Designing an antibody Fv against a DUF951 protein

An arginine stands out at this site on the DUF951 domain-containing protein from Bacillota: it sits on a strand, and four side chains of the starting antibody gather around it. The site also takes in two cysteine-bearing loops and a second arginine.

Target sequence: MLVRYEVGDIVKMKKSHPCGSDRWEITRTGIDFGLKCIGCGRYVLVPRPKFEKAVKEIVEHKAT

Starting design: VH: QVQLVQSGAEVKKPGASVKVSCKASGYVSAHSLMHWVRQAPGQGLEWMGWIDPADGKTNYAQKVQGRVTMTADTSTSTAYMDLRSLRSDDTAVYYCARLANGHFMAVWGQGTTVTVSS VL: DIVMTQTPLSLSVTPGQPASISCKSSQSLLYSDGANYLYWYLQKPGQPPQLLIYEASNRASGVPDRFSGSGSGTDFTLKISRVEAEDVGIYYCMQNFNGRGTFGQGTKVEIK

In silico complex, binder last:
């Protein structure tokens, strides 16, 4: 079963961001993922395959 | 919007400890870092470190490493900075700061004056 | 730690004239994601610092467009196109590249 990622989910990455945080909010899903670093607010767009290899776990799901 | 409210001014003797609190009001994410920055009288800003309230991870500036402990209580949205073995050159205004509106260190507390004198 | 060096340390400006502040870092602040982790703050007299510029060149919300940031790597500039009385204070650059932030020494801007 594929892991389902949703906008608003908080994920923990395998590597820390330069700001020291390793948590990101998903702001967009699809072919590319929009990610906002919760530590510093940096926004990046990452291809889905690269995102899926970089993510360690979902730490918080968006409330429905 | 988010506001940060810090505890009141402190006067301490050398060798004592001080614990400054920083309470967030409004919406805050438990995943955002809380930074501490101090400013000695007439001097520039000096970064002291941060705490990640979600897991308790910290990173301290080398100058205060070993004398500082930063903690957070997510149930009260409050961060703490405990500085031990105080010296006169620790006399400063201590600020907390965090992410706001998606921008790094965009909200700052009002500052807490700590005076260390014999 | 990354050393941040500001010049000048003090600047006296005629109202309505431009001002320019330089910030140099001891190592590159350009990360592999294409961003420079460089921030500008203004501390007005008696107030906490306020964010002006994030990621080298982006104005924070509510910051007038007379403020602009530029530069990349190790050399950065804050410009005020027309200095106003409310711009008086101490300007700091700050890096957030390595999880251990550091500030420049500050540049005091005053009206003459």

All structures and binding effects here are model predictions, so experiments might tell a different story. Binder residues carry the label VH or VL, and all others belong to the target. Numbering runs sequentially along each chain and follows no antibody scheme. Each step modifies the current lead, the best design up to that point.

1. What happens when a glycine in CDR-L3 acquires a side chain, through VL G99E? Result: The substitution is predicted to strengthen binding and is carried forward. The backbone hydrogen bond to target P18 survives, and the glutamate now rests against G20. That added contact may explain the gain, since no salt bridge appears.

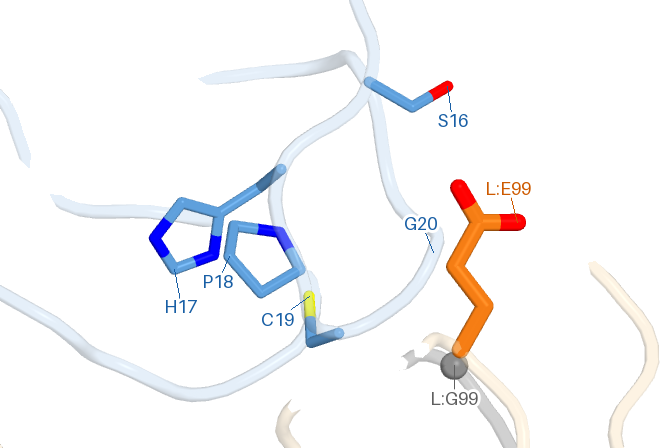
VL G99E beside target S16 to G20, with the old residue gray, the new one orange and the target blue. The close-ups each come from a single predicted structure, whose polar contacts are dashed; some don't hold up in repeat predictions, and the text doesn't count them.

2. How do two threonines fare, VH G102T in CDR-H3 and VL D33T in CDR-L1? Result: This variant is expected to be a much weaker binder, and the current lead stays. VH G102 only grazes C40 and G41, whereas VL D33 holds R42 by a salt bridge and a backbone hydrogen bond. The variant cannot be placed reliably on the target. Losing the charge pair is a plausible cause, but either substitution could be responsible.

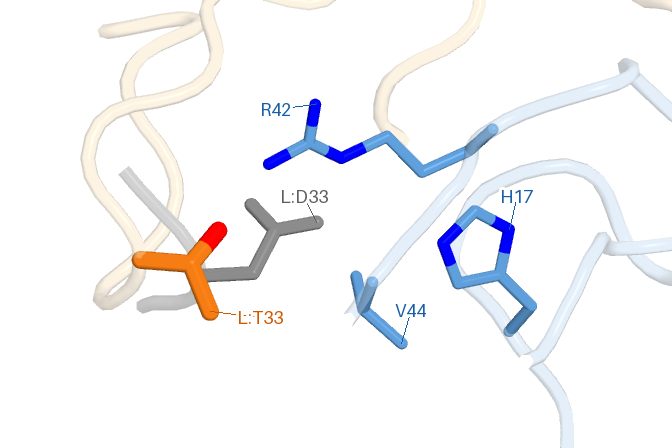
VL D33T, overlaid on the earlier design's pose, near target H17, R42 and V44.

3. What if CDR-H3 gains a tyrosine and CDR-L1 gives one up, with VH H103Y and VL Y31M? Result: The pair is predicted to diminish binding and is dropped. Methionine lies against P18 as VL Y31 does, but VH Y103 loses the histidine's faint touch on C40. A backbone hydrogen bond between neighboring VH F104 and C40 also disappears, which may contribute.

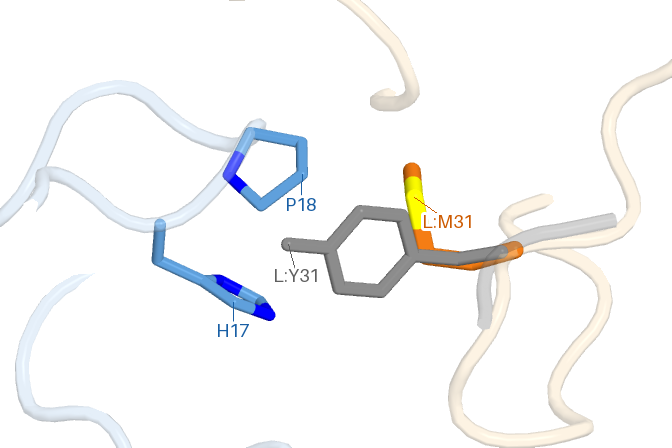
VL Y31M with target H17 and P18.

4. What do two isoleucines do, VH A30I in CDR-H1 and VH L99I in CDR-H3? Result: Together they are predicted to be beneficial, and both join the current lead. VH position 30 has no lasting target contact either way, and VH position 99 meets C40 with either side chain. The contacts leave the gain unexplained: VH H31 even loses its packing with I38, and VH F104 its hydrogen bond to C40.

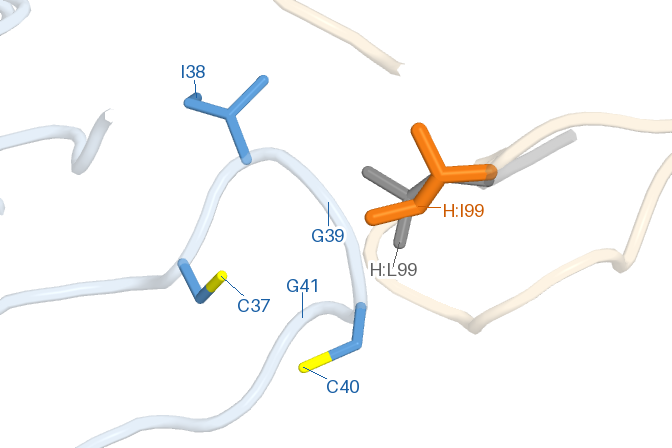
VH L99I beside target C37 to G41.

5. How does an aromatic ring suit CDR-H1, as VH L33Y? Result: It is predicted to be strongly deleterious, so leucine stays. VH L33 just brushes C19, G20 and S21, and the tyrosine variant yields no dependable binding geometry. Perhaps the ring needs more room than this target loop allows.

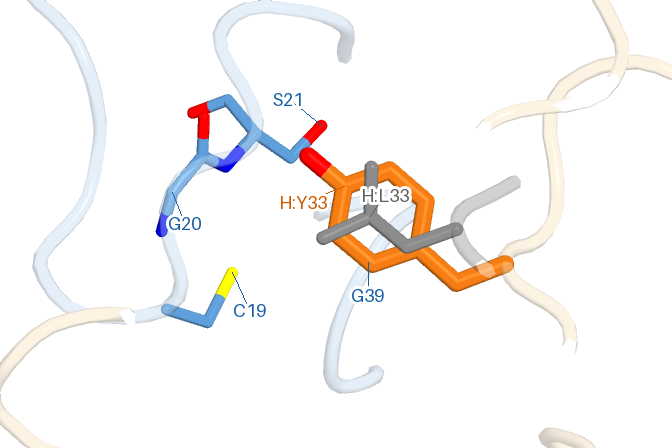
VH L33Y with target C19, G20, S21 and G39.

6. What follows from VH S32D in CDR-H1, combined with the reversion VH I99L? Result: Binding is predicted to weaken sharply, and neither is kept. VH S32 hydrogen-bonds to the backbone of I38, a residue the aspartate hardly reaches. Leucine still meets C40, and VH H31 regains contact with I38. The lost hydrogen bond is a suspect, though this step cannot separate the substitutions.

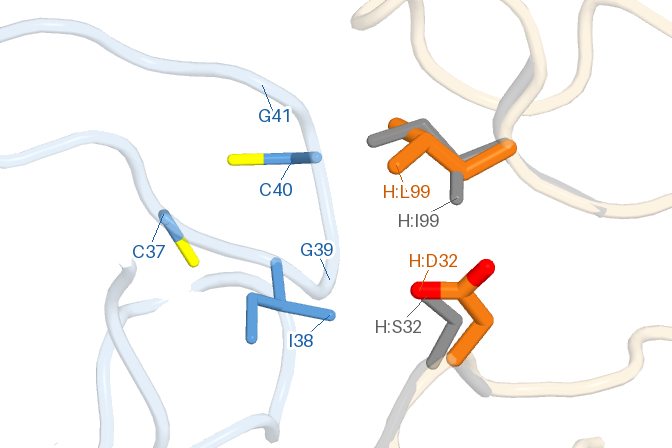
VH I99L and VH S32D along target C37 to G41.

7. What is the effect of trading charge for a ring in CDR-L1, with VL D33Y alone? Result: A far weaker binder is expected, and aspartate remains. No trustworthy pose emerges for the variant. Tyrosine cannot reproduce the salt bridge to R42, so this outcome and step 2 both suggest that the arginine favors an acidic partner here.

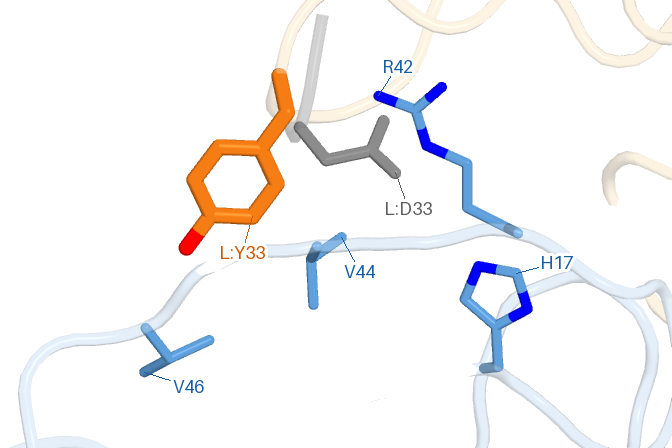
VL D33Y with target H17, R42, V44 and V46.

8. What does VH I99L do by itself? Result: It is predicted to weaken binding, so the current lead keeps isoleucine. Both isomers contact C40, and leucine even adds I38, so the preference may reflect shape or loop conformation. This supports a role for VH I99 in step 4, and suggests that VH S32D deepens the loss in step 6.

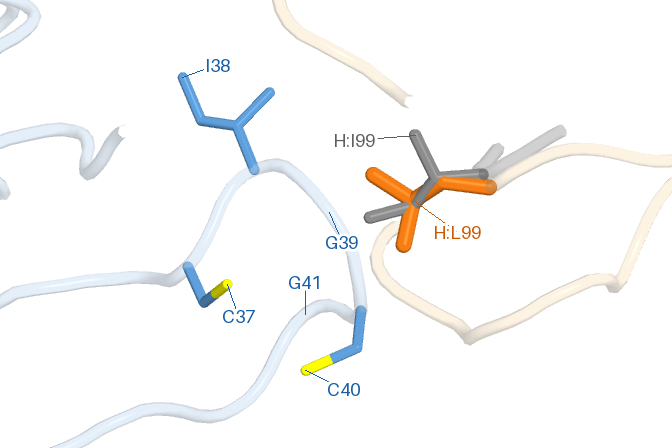
VH I99L next to target C37 to G41.

9. How does lysine compare with histidine in CDR-H1, through VH H31K? Result: The substitution is predicted to boost binding and enters the current lead. Histidine lies against I10, R23 and V59 and hydrogen-bonds to R23 and E60. Lysine instead makes a backbone hydrogen bond with R23 and a salt bridge with E60, while VH L33 gains contact with G20. These gains may outweigh a cost at VH D55, which loses its salt bridge to R23 and sits near the like charge of D22.

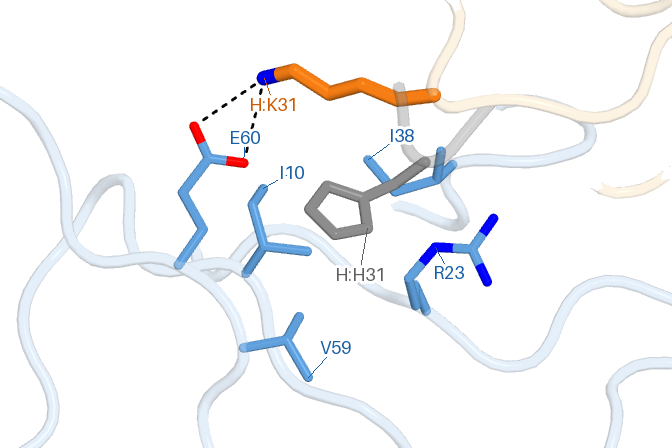
VH H31K among target I10, R23, I38, V59 and E60.

10. What if VH K31H is paired with VL S32D in CDR-L1? Result: The combination is predicted to be deleterious and is set aside. Histidine recovers its broad packing and VH D55 its bridge to R23, but the salt bridge to E60 goes. VL position 32 has no stable target contact in either form. The loss is consistent with undoing step 9, though the aspartate may contribute.

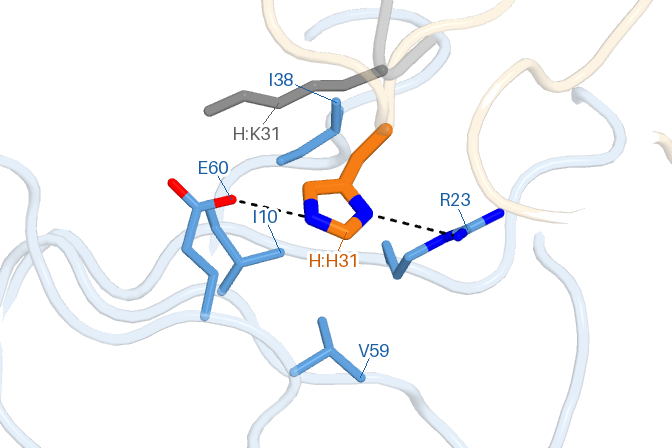
VH K31H facing target I10, R23, I38, V59 and E60.

11. Where do VH K31N and, in CDR-L1, VL A35Y take the design? Result: They are predicted to diminish binding greatly, leaving the current lead unchanged. Asparagine hydrogen-bonds to R23 and E60 but offers no charge. Tyrosine keeps the alanine's contact with R42 and adds a hydrogen bond, yet VL D33 loses its backbone hydrogen bond to that arginine. Either loss could matter, and a new salt bridge from VH D55 to K12 apparently does not compensate.

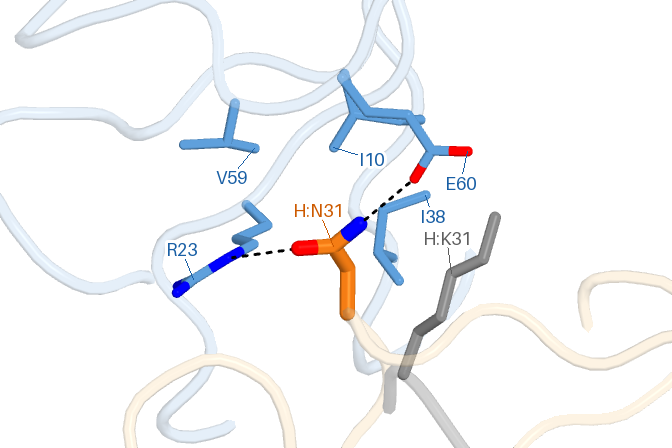
VH K31N with target I10, R23, I38, V59 and E60.

12. What comes of a charge reversal in CDR-L3, VL E99K, alongside VH I99L? Result: The variant is expected to be a weaker binder and is not retained. Lysine preserves the glutamate's backbone bond to P18 and contact with G20, and leucine still meets C40. Since VH I99L alone is predicted to be deleterious, this says little about charge at VL position 99.

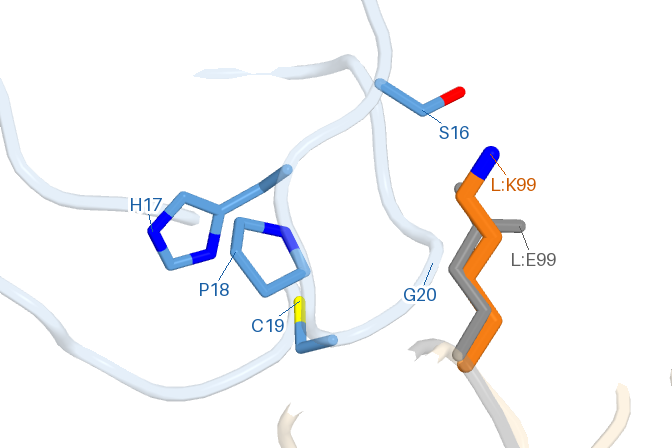
VL E99K beside target S16 to G20.

13. How does the interface respond to VH S32H? Result: This substitution is predicted to weaken binding severely, and serine stays. Histidine leans on I38 without the serine's hydrogen bond to its backbone, and adjacent VH L33 trades G20 and S21 for G39. The larger side chain seems to disturb how CDR-H1 sits.

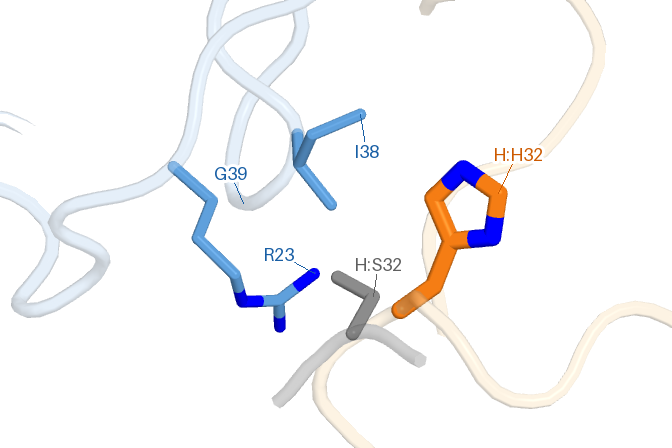
VH S32H near target R23, I38 and G39.

14. What about turning an amide into an acid in CDR-L3, with VL N98D? Result: The change is predicted to be neutral and is not adopted. Both side chains merely skim P18, which fits a position at the edge of the interface.

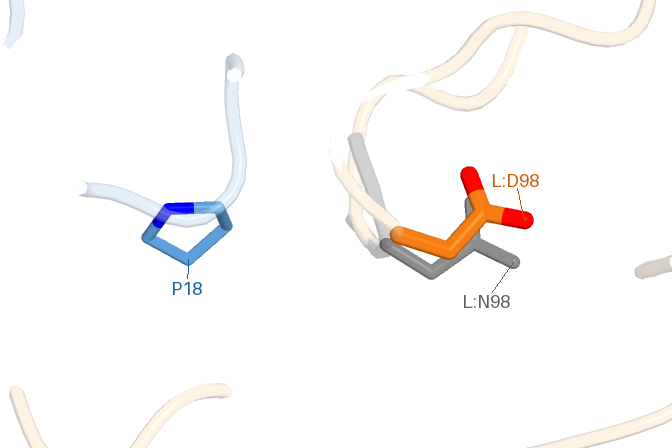
VL N98D with target P18.

15. What do VH S32Y and VL Y31L bring together? Result: They are predicted to be highly deleterious, and both are discarded. In the current lead, the serine bonds to the I38 backbone and the tyrosine covers P18, but the variant's placement is too uncertain to read contacts. Bulk at VH position 32 would fit step 13, although losing the VL ring may also count.

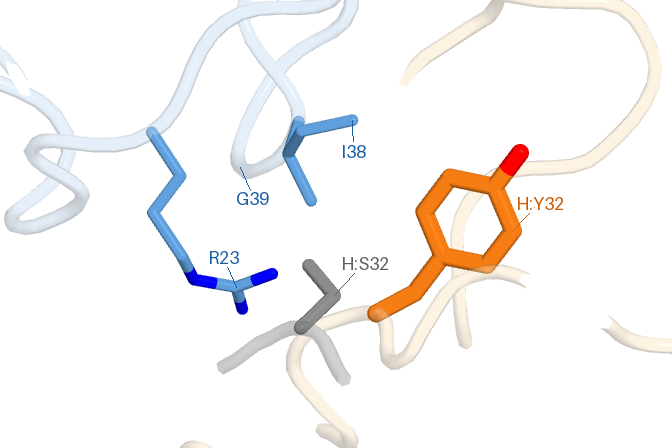
VH S32Y beside target R23, I38 and G39.

16. What happens when a CDR-H2 charge is flipped, with VH D52K? Result: A much weaker binder is expected, so the current lead stands. VH D52 bridges to R23 while lying close to acidic D22, and the variant has no reliable pose. Lysine might suit D22, but it probably brings a long, positive side chain too near R23.

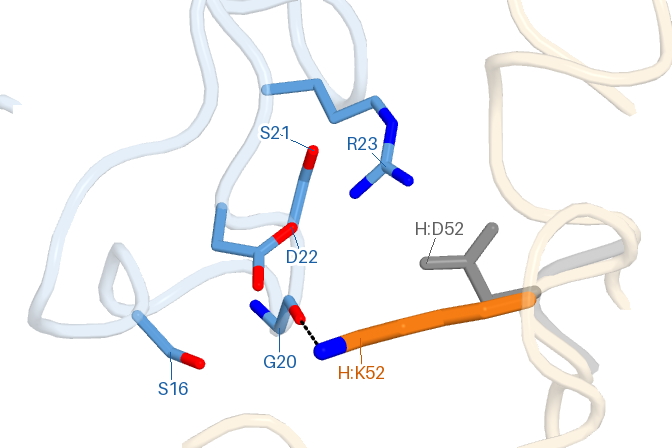
VH D52K with target S16, G20, S21, D22 and R23.

17. And what of alanine there, VH D52A, together with VH K31H? Result: The pair is predicted to strengthen binding, and both are carried forward. Alanine makes no persistent contact, shedding both the bridge to R23 and the like-charge approach to D22. VH D55 now pairs with R23, and histidine spreads over I10, R23, I38, V59 and E60, though VH S32 loses its hydrogen bond. Because steps 9 and 10 favor lysine over histidine, relief of charge repulsion by a small residue is a plausible cause, but VH D52A is not tested alone.

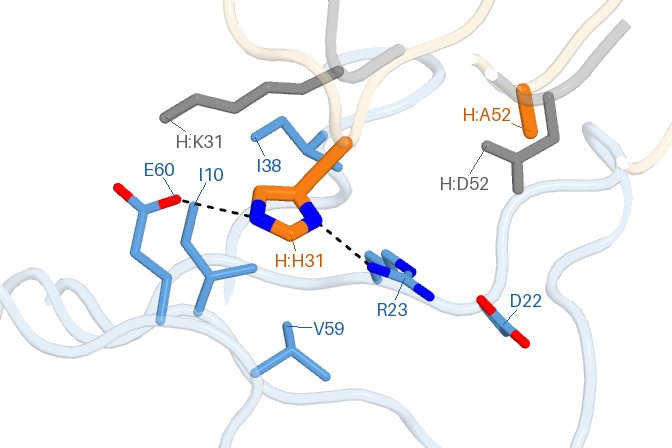
VH K31H and VH D52A with target I10, D22, R23, I38, V59 and E60.

18. How does R42 receive another acid from CDR-L1, VL A35D? Result: The substitution is predicted to diminish binding sharply, and alanine stays. Aspartate keeps the contact with R42 and adds a salt bridge, so the contacts do not explain the loss. With VL D33 and VL E55 already there, a third carboxylate may be costly to crowd in and strip of water.

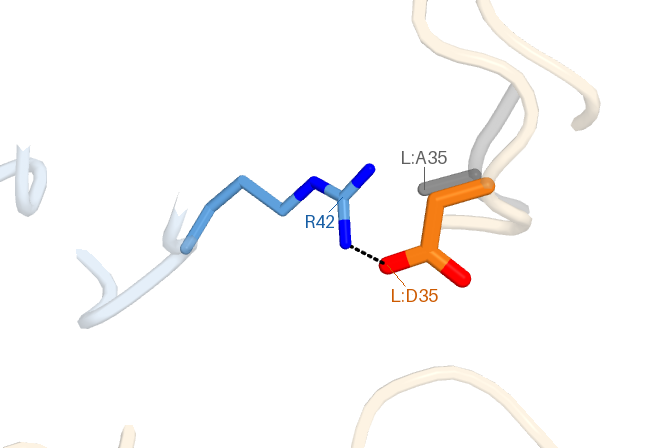
VL A35D beside target R42.

The best design overall comes from step 17 and is expected to be a much stronger binder than the start, with a confidently modelled interface. It carries VH A30I, VH D52A, VH L99I and VL G99E.

Final design: VH: QVQLVQSGAEVKKPGASVKVSCKASGYVSIHSLMHWVRQAPGQGLEWMGWIAPADGKTNYAQKVQGRVTMTADTSTSTAYMDLRSLRSDDTAVYYCARIANGHFMAVWGQGTTVTVSS VL: DIVMTQTPLSLSVTPGQPASISCKSSQSLLYSDGANYLYWYLQKPGQPPQLLIYEASNRASGVPDRFSGSGSGTDFTLKISRVEAEDVGIYYCMQNFNERGTFGQGTKVEIK

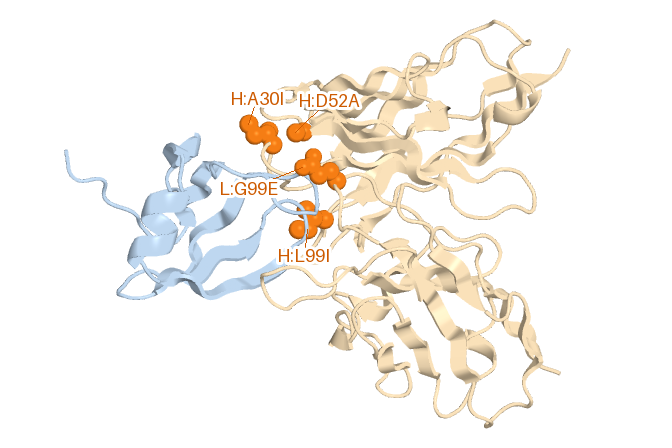
The final complex, with the target pale blue, the binder pale orange and side chains that differ from the start as orange spheres.

So what does this target want from a binder? Around R42, the predictions favor an aspartate at VL 33 and a small alanine at VL 35, with VL Y37 and VL E55 completing the contacts. Along the P18 loop, they favor glutamate over glycine at VL 99 and retain VL Y31, though that tyrosine is only replaced in paired substitutions. Against C40, they prefer isoleucine to leucine at VH 99.

Near R23 and E60, the favored designs have histidine or lysine at VH 31 and a small serine at VH 32. The best combines histidine with a small, uncharged residue at VH 52, leaving VH D55 to pair with R23. The predictions argue against bulk or acid at VH 32, tyrosine at VH 33, lysine at VH 52, removing the charge at VL 33, and adding one more acid beside R42.